# Mutating a minibinder against a DUF7716 protein

The target is a DUF7716 domain-containing protein from Enterobacterales.

Target sequence: MQELEYRVPYSLDNLITKIAQEGYTKDNFCLYTKEYEAAATPGLTCYLERYPDVSDDDEEVYPDYVEQNELELFFYGDQFMDVLRSALNQKPNATVDDIISGVNYYLDNDTFITFS

Starting binder: NDDDKDNTPAGIAAFAERNIAMFDRLRARLARMQAEAGGDKRAKRKAKDFKHFIEHLGPEFQARLARKMAQ

The two are predicted to dock like this:
């Protein structure tokens, strides 16, 4: 199983395909984008990095790469993986577009889509 | 913080006490974010993200404590 690389650009559709086809299960990453995104699209460029840490002053401390490249948090990895797993458990043949619909539903509703 | 390097029983207790106090402050900040968000989607997303951040920190700090106790 091939690892996802940190600090490498992935389009969201390719990232989803890679995770689903290769059985990737790690969730100790976050997804970051260049700008705040109200909605996910297949071509959205995502970067993996670690979760933020916390300072002695109770402030979030983002990885150096995220700060240096002015990236914005898009998704916590465990939530992203939960969205993907929810979609695939309901619909084992879910397409990338089905999964992106689930991602957008989660962003809008703070819960998982139900496929009919 | 020099107390973070202290693996005596007193040092471990101080680390745990500071963590408890920090999480209490973070949860209080979350409660304020949720109360102030109302129906604003962006503010609600920020509160949701911060809640998840706190939940992630819990296991991380438990792991740090466990490592200190093993030394």

Every structure and outcome here comes from a structure prediction model, and none has been tested experimentally.

## M22K/R42L

The binder's Met22 rests against target Val54, and its Arg42 against Tyr36. True or false: M22K/R42L would outperform the starting design, our first baseline.

False, it is predicted to underperform. Lys22 bonds to target Asp58 and the Ser55 backbone, and Leu42 keeps Tyr36. However, binder Phe61 and Arg64 lose Val54 and Asp53, which may outweigh the new bonds.

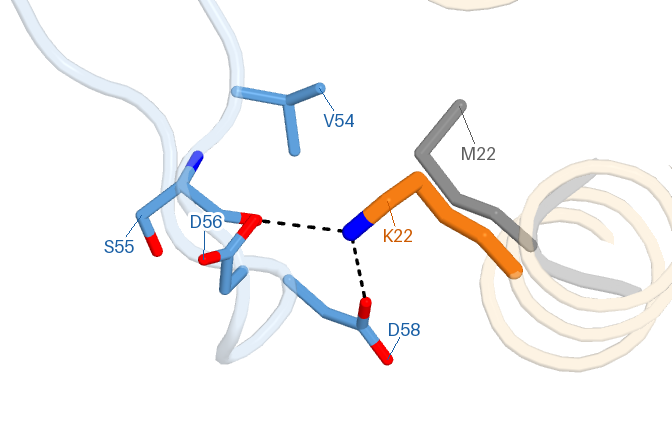
M22K near target Val54, Ser55 and Asp58, with the old side chain gray, the new one orange and target residues blue. Throughout, dashed lines are the polar contacts of just the one model drawn; some don't hold up in repeat predictions, and the text doesn't count them.

## R25S/R45A

Binder Arg25, in helix 1, forms a salt bridge with target Asp58. Arg45, in helix 2, touches Tyr36 and hydrogen-bonds to the Glu37 and Phe74 backbones. Would R25S/R45A disrupt binding?

Yes, predicted binding is severely disrupted. The model cannot place the binder reliably, perhaps because both helices lose an anchor at once.

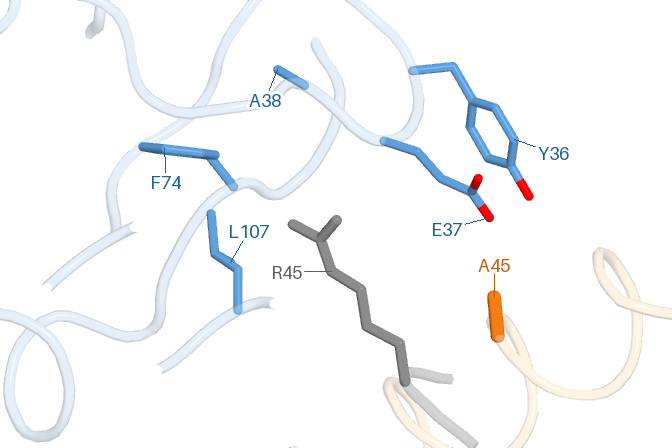
R45A near target Tyr36, Glu37 and Phe74.

## R25E

Say we engineer R25E alone into the binder, reversing the charge that pairs with target Asp58. Gain, loss, or no real change?

A large predicted loss. Glu25 still touches Asp58, but the two acids probably repel each other. Binder Arg45 also loses its hold on Tyr36, Glu37 and Phe74.

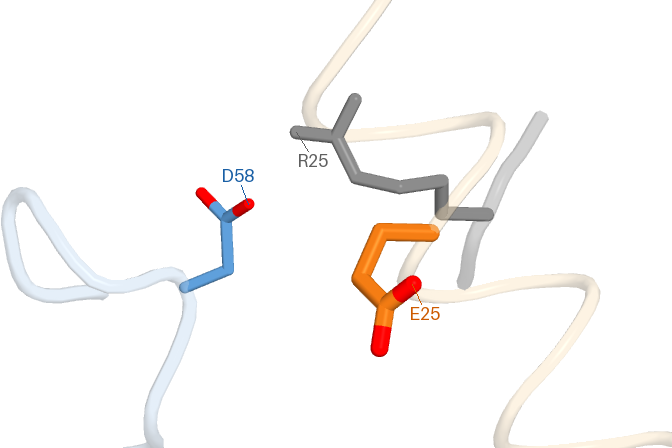
R25E beside target Asp58.

## D49Q/H56Y

In helix 2, binder Asp49 touches target Leu73 and Tyr76, and His56 touches Tyr51. True or false: D49Q/H56Y would beat the baseline.

True, the model favors it, and it becomes the baseline. Gln49 keeps a backbone hydrogen bond to Tyr76, and Tyr56 lies against Tyr51. Removing an acid near this acidic target may help, as may the larger ring, but we cannot separate the two.

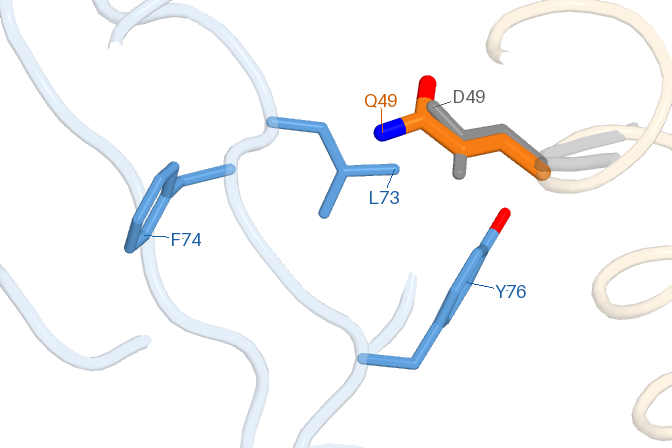
D49Q near target Leu73, Phe74 and Tyr76.

## K48A/F50S

Binder Lys48 lies against target Asp110, and Phe50 against Glu60. Would K48A/F50S disrupt binding?

No, predicted binding looks undisturbed, and the baseline stays. Ala48 only grazes Asp110 and Ser50 has no lasting partner, so both original contacts seem dispensable.

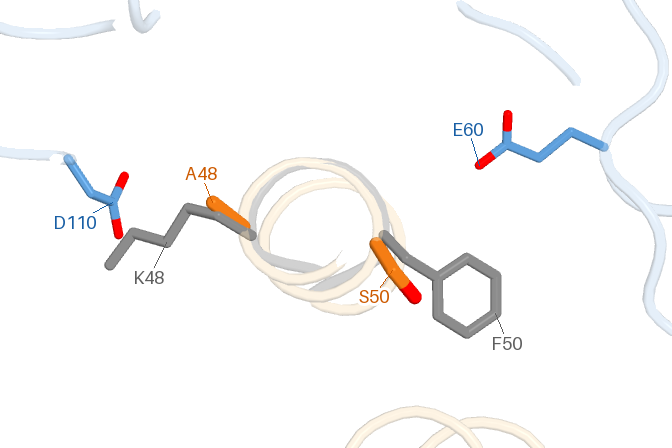
K48A/F50S with target Glu60 and Asp110.

## R25K/H52S

Binder Arg25 pairs with target Asp58, while His52 sits against Tyr76 and hydrogen-bonds to Asp78 and Gln79. Say we introduce R25K/H52S. Gain, loss, or no real change?

A large computed loss. Lys25 preserves the salt bridge, whereas Ser52 keeps Tyr76 and Gln79 but loses Asp78. That casts suspicion on the short serine, although binder Arg29 also loses its bond to the Asp58 backbone.

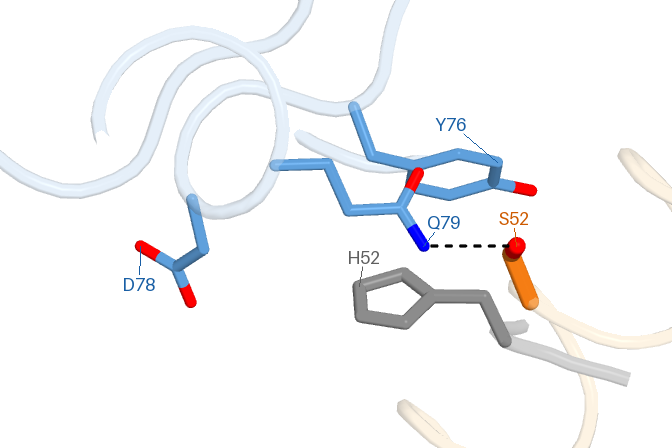
H52S near target Tyr76, Asp78 and Gln79.

## L57D

Binder Leu57 nestles against target Val54. True or false: L57D would outperform the baseline.

False, it is predicted to do far worse. Asp57 touches Tyr51 instead, and binder Met22 also leaves Val54. A carboxylate probably makes a poor cover for this hydrophobic spot.

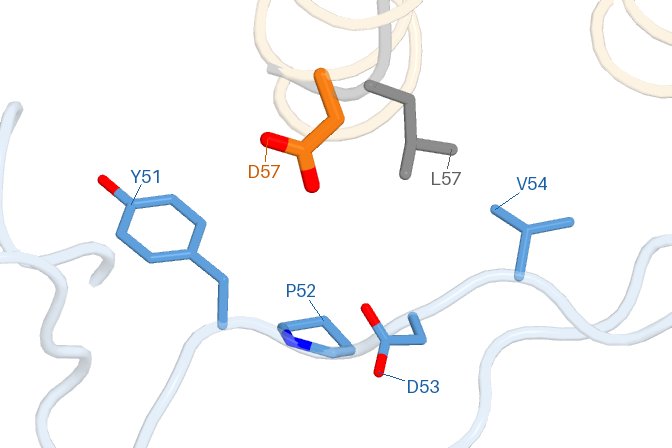
L57D near target Tyr51 and Val54.

## R45I/F53L

Binder Arg45 now touches target Leu107 and bonds to the Ala38 backbone, while Phe53 spans Pro52, Asp53, Val54 and Glu60. Would R45I/F53L disrupt binding?

Yes, modelled binding weakens. Ile45 cannot make the side-chain hydrogen bond, and Leu53 reaches only Pro52 and Val54. Binder Met22 and Phe61 lose Val54 too. Either shorter side chain could be responsible.

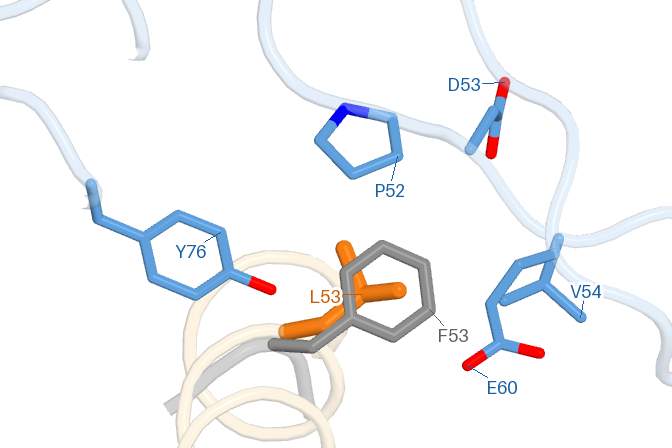
F53L near target Pro52, Asp53, Val54 and Glu60.

## R25H

Say we make R25H, replacing the binder arginine that bridges to target Asp58. Gain, loss, or no real change?

A predicted gain, giving us a new baseline. His25 rests against Asp58 and hydrogen-bonds to it, and binder Met22 now touches it too. A compact hydrogen-bonding ring may fit here better than a long cation.

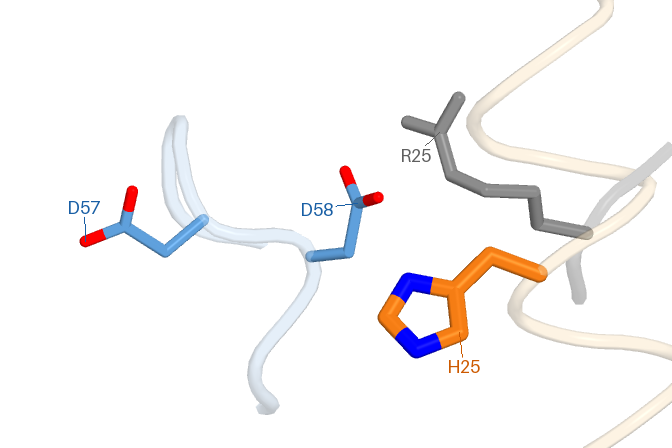
R25H beside target Asp57 and Asp58.

## F53P/F61M

Binder Phe53 covers target Pro52, Asp53, Val54 and Glu60, and Phe61 also meets Val54. True or false: F53P/F61M would improve on the baseline.

False, the prediction is far worse, with no dependable placement of the binder. Both aromatic rings are gone, and proline may also distort helix 2.

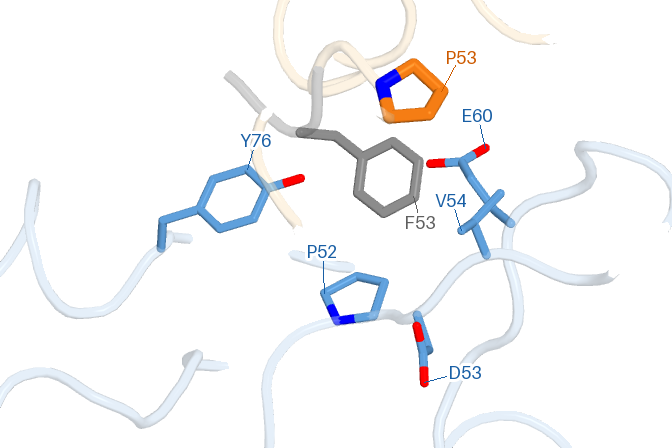
F53P, laid onto the earlier design's pose, near target Pro52, Asp53, Val54 and Glu60.

## L26F/Y56L

Binder Leu26 touches target Asp58, and Tyr56 touches Tyr51. Would L26F/Y56L disrupt binding?

No, the model finds about a tie, so we keep the baseline. Phe26 spreads across Val54, Asp58 and Glu59, and Leu56 reaches Tyr51 and Tyr76. Binder His25 switches its hydrogen bond to Glu59, and Phe61 leaves Val54. The gains and losses may cancel.

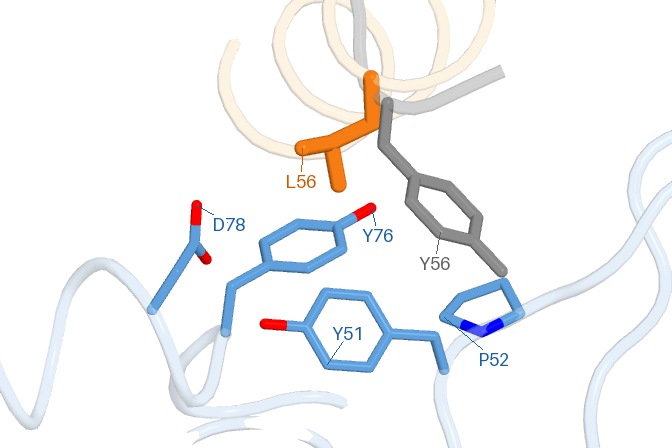
Y56L near target Tyr51 and Tyr76.

## L26V/L57I

The binder's Leu26 and Leu57 meet target Asp58 and Val54, respectively. Say we introduce L26V/L57I. Gain, loss, or no real change?

A large predicted loss. Both replacements only brush the target, and binder Met22 loses Val54. Although still hydrophobic, side chains that branch close to the backbone may lack leucine's shape and helical preference.

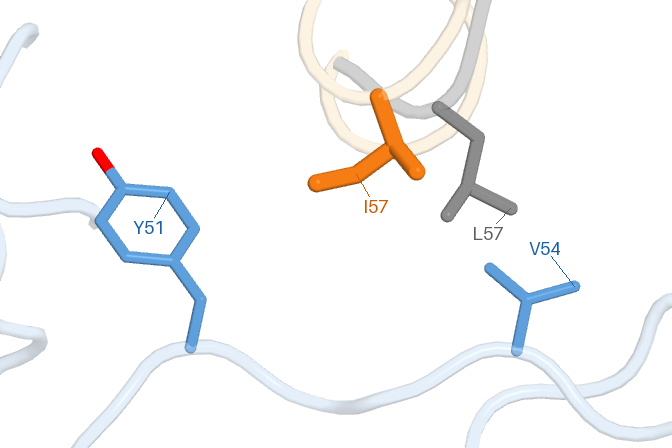
L57I near target Tyr51 and Val54.

## L26Y/R64H

Binder Leu26 sits against target Asp58, while Arg64 just skims Asp53. True or false: L26Y/R64H would outperform the baseline.

False, it is expected to bind far more weakly. Tyr26 keeps Asp58, but His64 finds no steady partner. Binder His25 loses its hydrogen bond and Met22 leaves Val54, so the tyrosine may be unsettling its neighbors.

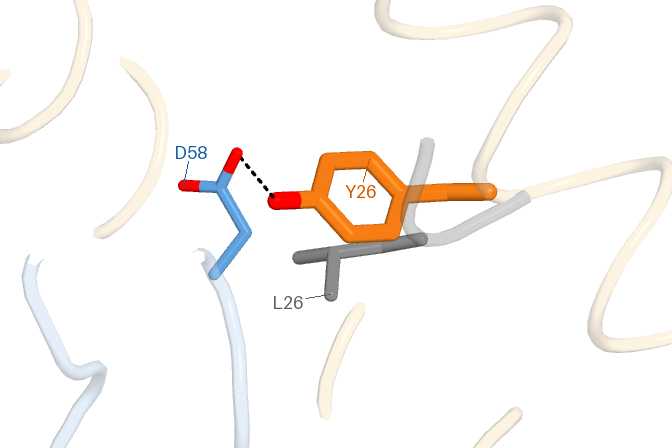
L26Y beside target Asp58.

## R29G/R45D

Binder Arg29 now pairs with target Glu59, and Arg45 touches Tyr36 and bonds to the Glu37 and Ala38 backbones. Would R29G/R45D disrupt binding?

Yes, severely in the prediction, which yields no trustworthy complex. Glycine removes a salt bridge and may loosen helix 1, while aspartate cannot donate arginine's hydrogen bonds.

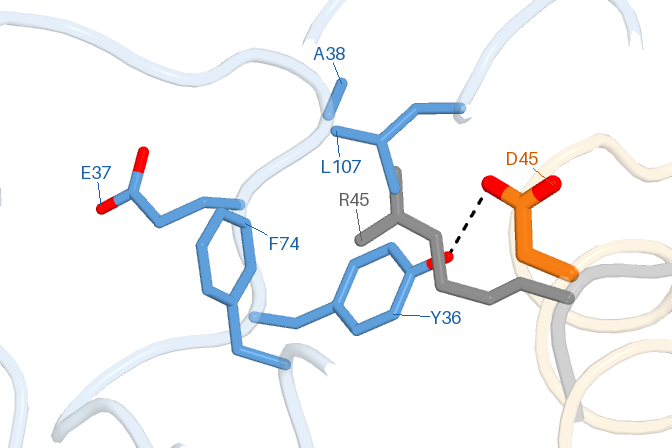
R45D near target Tyr36, Glu37 and Ala38.

## L26Y/R29L

Binder Leu26 and Arg29 hold target Asp58 and Glu59. Say we engineer L26Y/R29L. Gain, loss, or no real change?

A large computed loss, with the binder's position left uncertain. Leucine cannot form the salt bridge, but Tyr26 has appeared in another poor design, so we cannot blame position 29 alone.

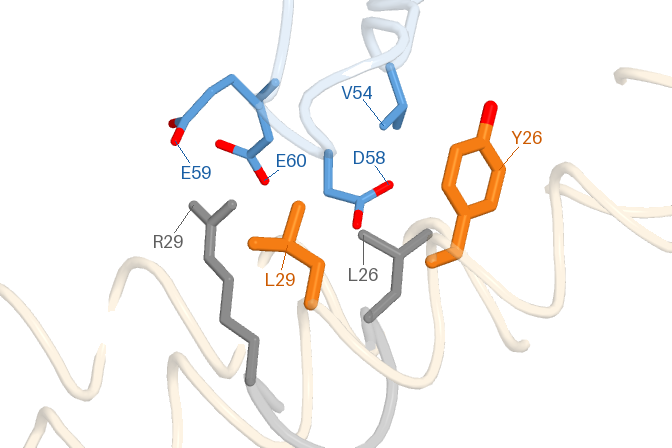
L26Y/R29L near target Val54, Asp58, Glu59 and Glu60.

## L26G

True or false: L26G, removing the binder side chain that leans on target Asp58, would beat the baseline.

False, it is predicted to fall far behind. Gly26 makes no stable contact and the binder shifts, with His25 losing its bond to Asp58, His52 its bond to Gln79, and Tyr56 its contact with Tyr51. Bulk here probably helps seat both helices.

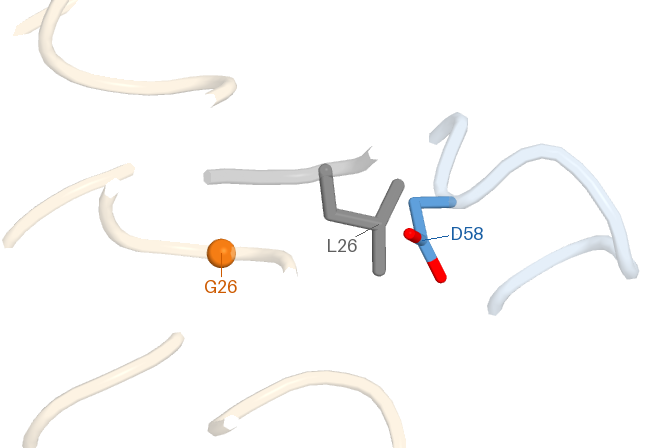
L26G beside target Asp58.

## M22H/L57V

Binder Met22 touches target Val54 and Asp58, and Leu57 also covers Val54. Would M22H/L57V disrupt binding?

Yes, modelled binding drops sharply. His22 hydrogen-bonds to Asp58, but neither replacement reaches Val54. The new polar bond apparently cannot repay the lost hydrophobic cover.

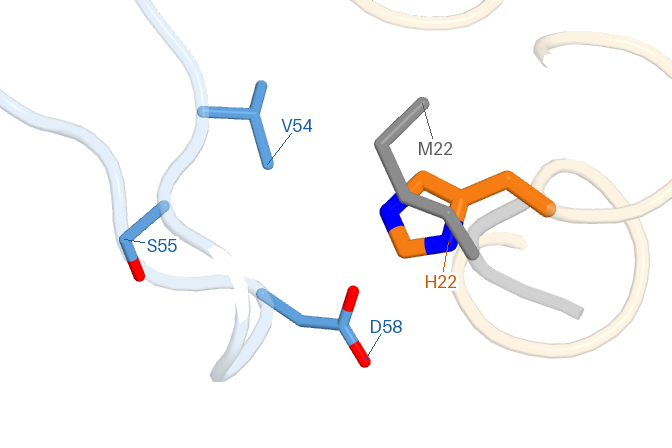
M22H near target Val54, Ser55 and Asp58.

## R42H/K48N

Binder Arg42 touches target Tyr36 and forms a salt bridge with Glu72, and Lys48 forms one with Asp110. Say we make R42H/K48N. Gain, loss, or no real change?

A predicted gain, and this becomes the baseline. His42 lies against Glu37 and Asn48 against Asp110, without those salt bridges. Binder Lys41 now pairs with Asp108, Arg45 trades Tyr36 and Glu37 for Leu107, and Gln49 moves a hydrogen bond from the Leu73 backbone to that of Phe74. Helix 2 may sit better, though these exchanges do not clearly explain the gain.

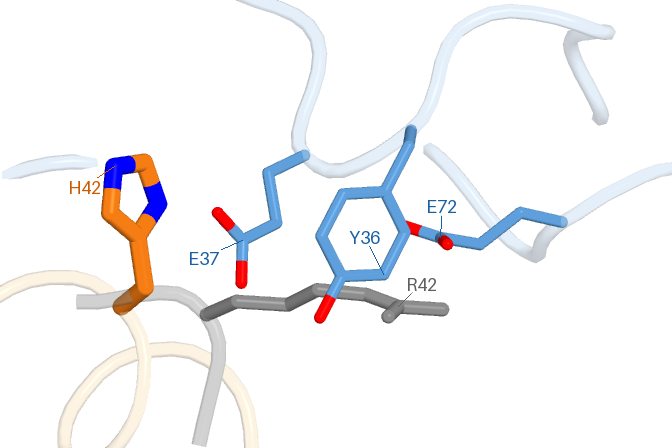
R42H near target Tyr36, Glu37 and Glu72.

## L26F/F61A

Binder Leu26 touches target Asp58, and Phe61 touches Val54. True or false: L26F/F61A would outperform the baseline.

False, it is predicted to do far worse. Phe26 reaches Val54 and Asp58, but Ala61 has no steady contact, and binder Met22, His25 and Arg29 each lose an interaction. Phe26 was tolerated alongside Y56L, which points to F61A without isolating it.

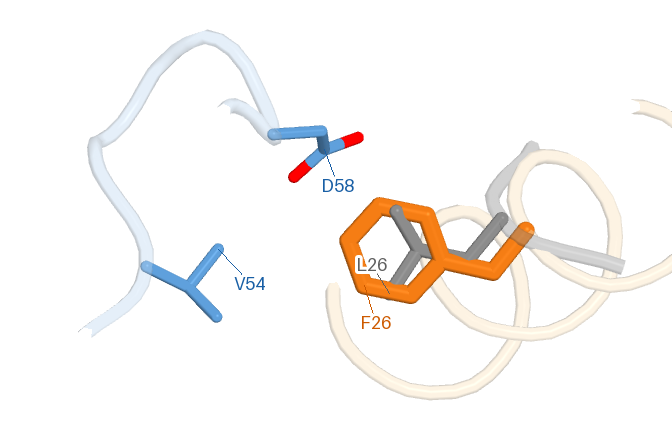
L26F near target Val54 and Asp58.

## What the target wants from a binder

The best design carries R25H/R42H/K48N/D49Q/H56Y. Its modelled interface is confident, and it is predicted to bind far better than the starting design.

Final binder: NDDDKDNTPAGIAAFAERNIAMFDHLRARLARMQAEAGGDKHAKRKANQFKHFIEYLGPEFQARLARKMAQ

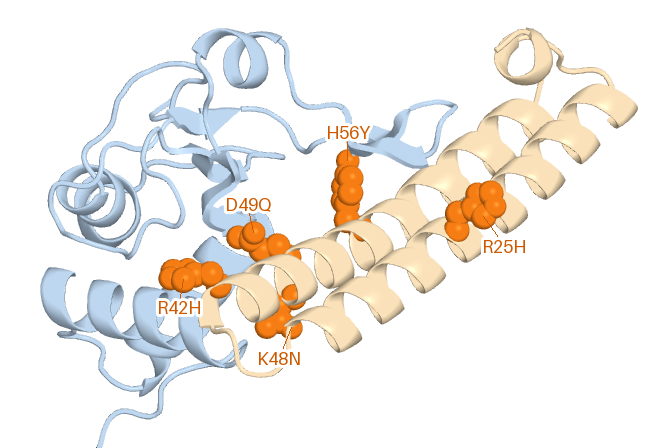
The final complex, with the target pale blue, the binder pale orange and the changed side chains as orange spheres.

The predictions favor hydrophobic cover around target Val54, supplied by binder Met22, Leu57 and Phe61, with Phe53 alongside. Leucine looks preferable at 57, where aspartate lost on its own and both isoleucine and valine appeared in losing pairs.

Along the target's acidic stretch from Asp58 to Glu60, they favor histidine at binder position 25, a substantial hydrophobic side chain such as leucine at 26, and arginine at 29.

On helix 2, they favor Arg45 bonding to the target backbone and His52 bonding to target Asp78 and Gln79, though both were changed only in pairs. Neutral Gln49 with Tyr56 scores a predicted gain, as does His42 with Asn48, while binder positions 48 and 50 seem tolerant of small residues.

The predictions argue against acids at binder positions 25 and 57, glycine at 26, proline within helix 2, and any trade of cover on target Val54 for an extra polar bond.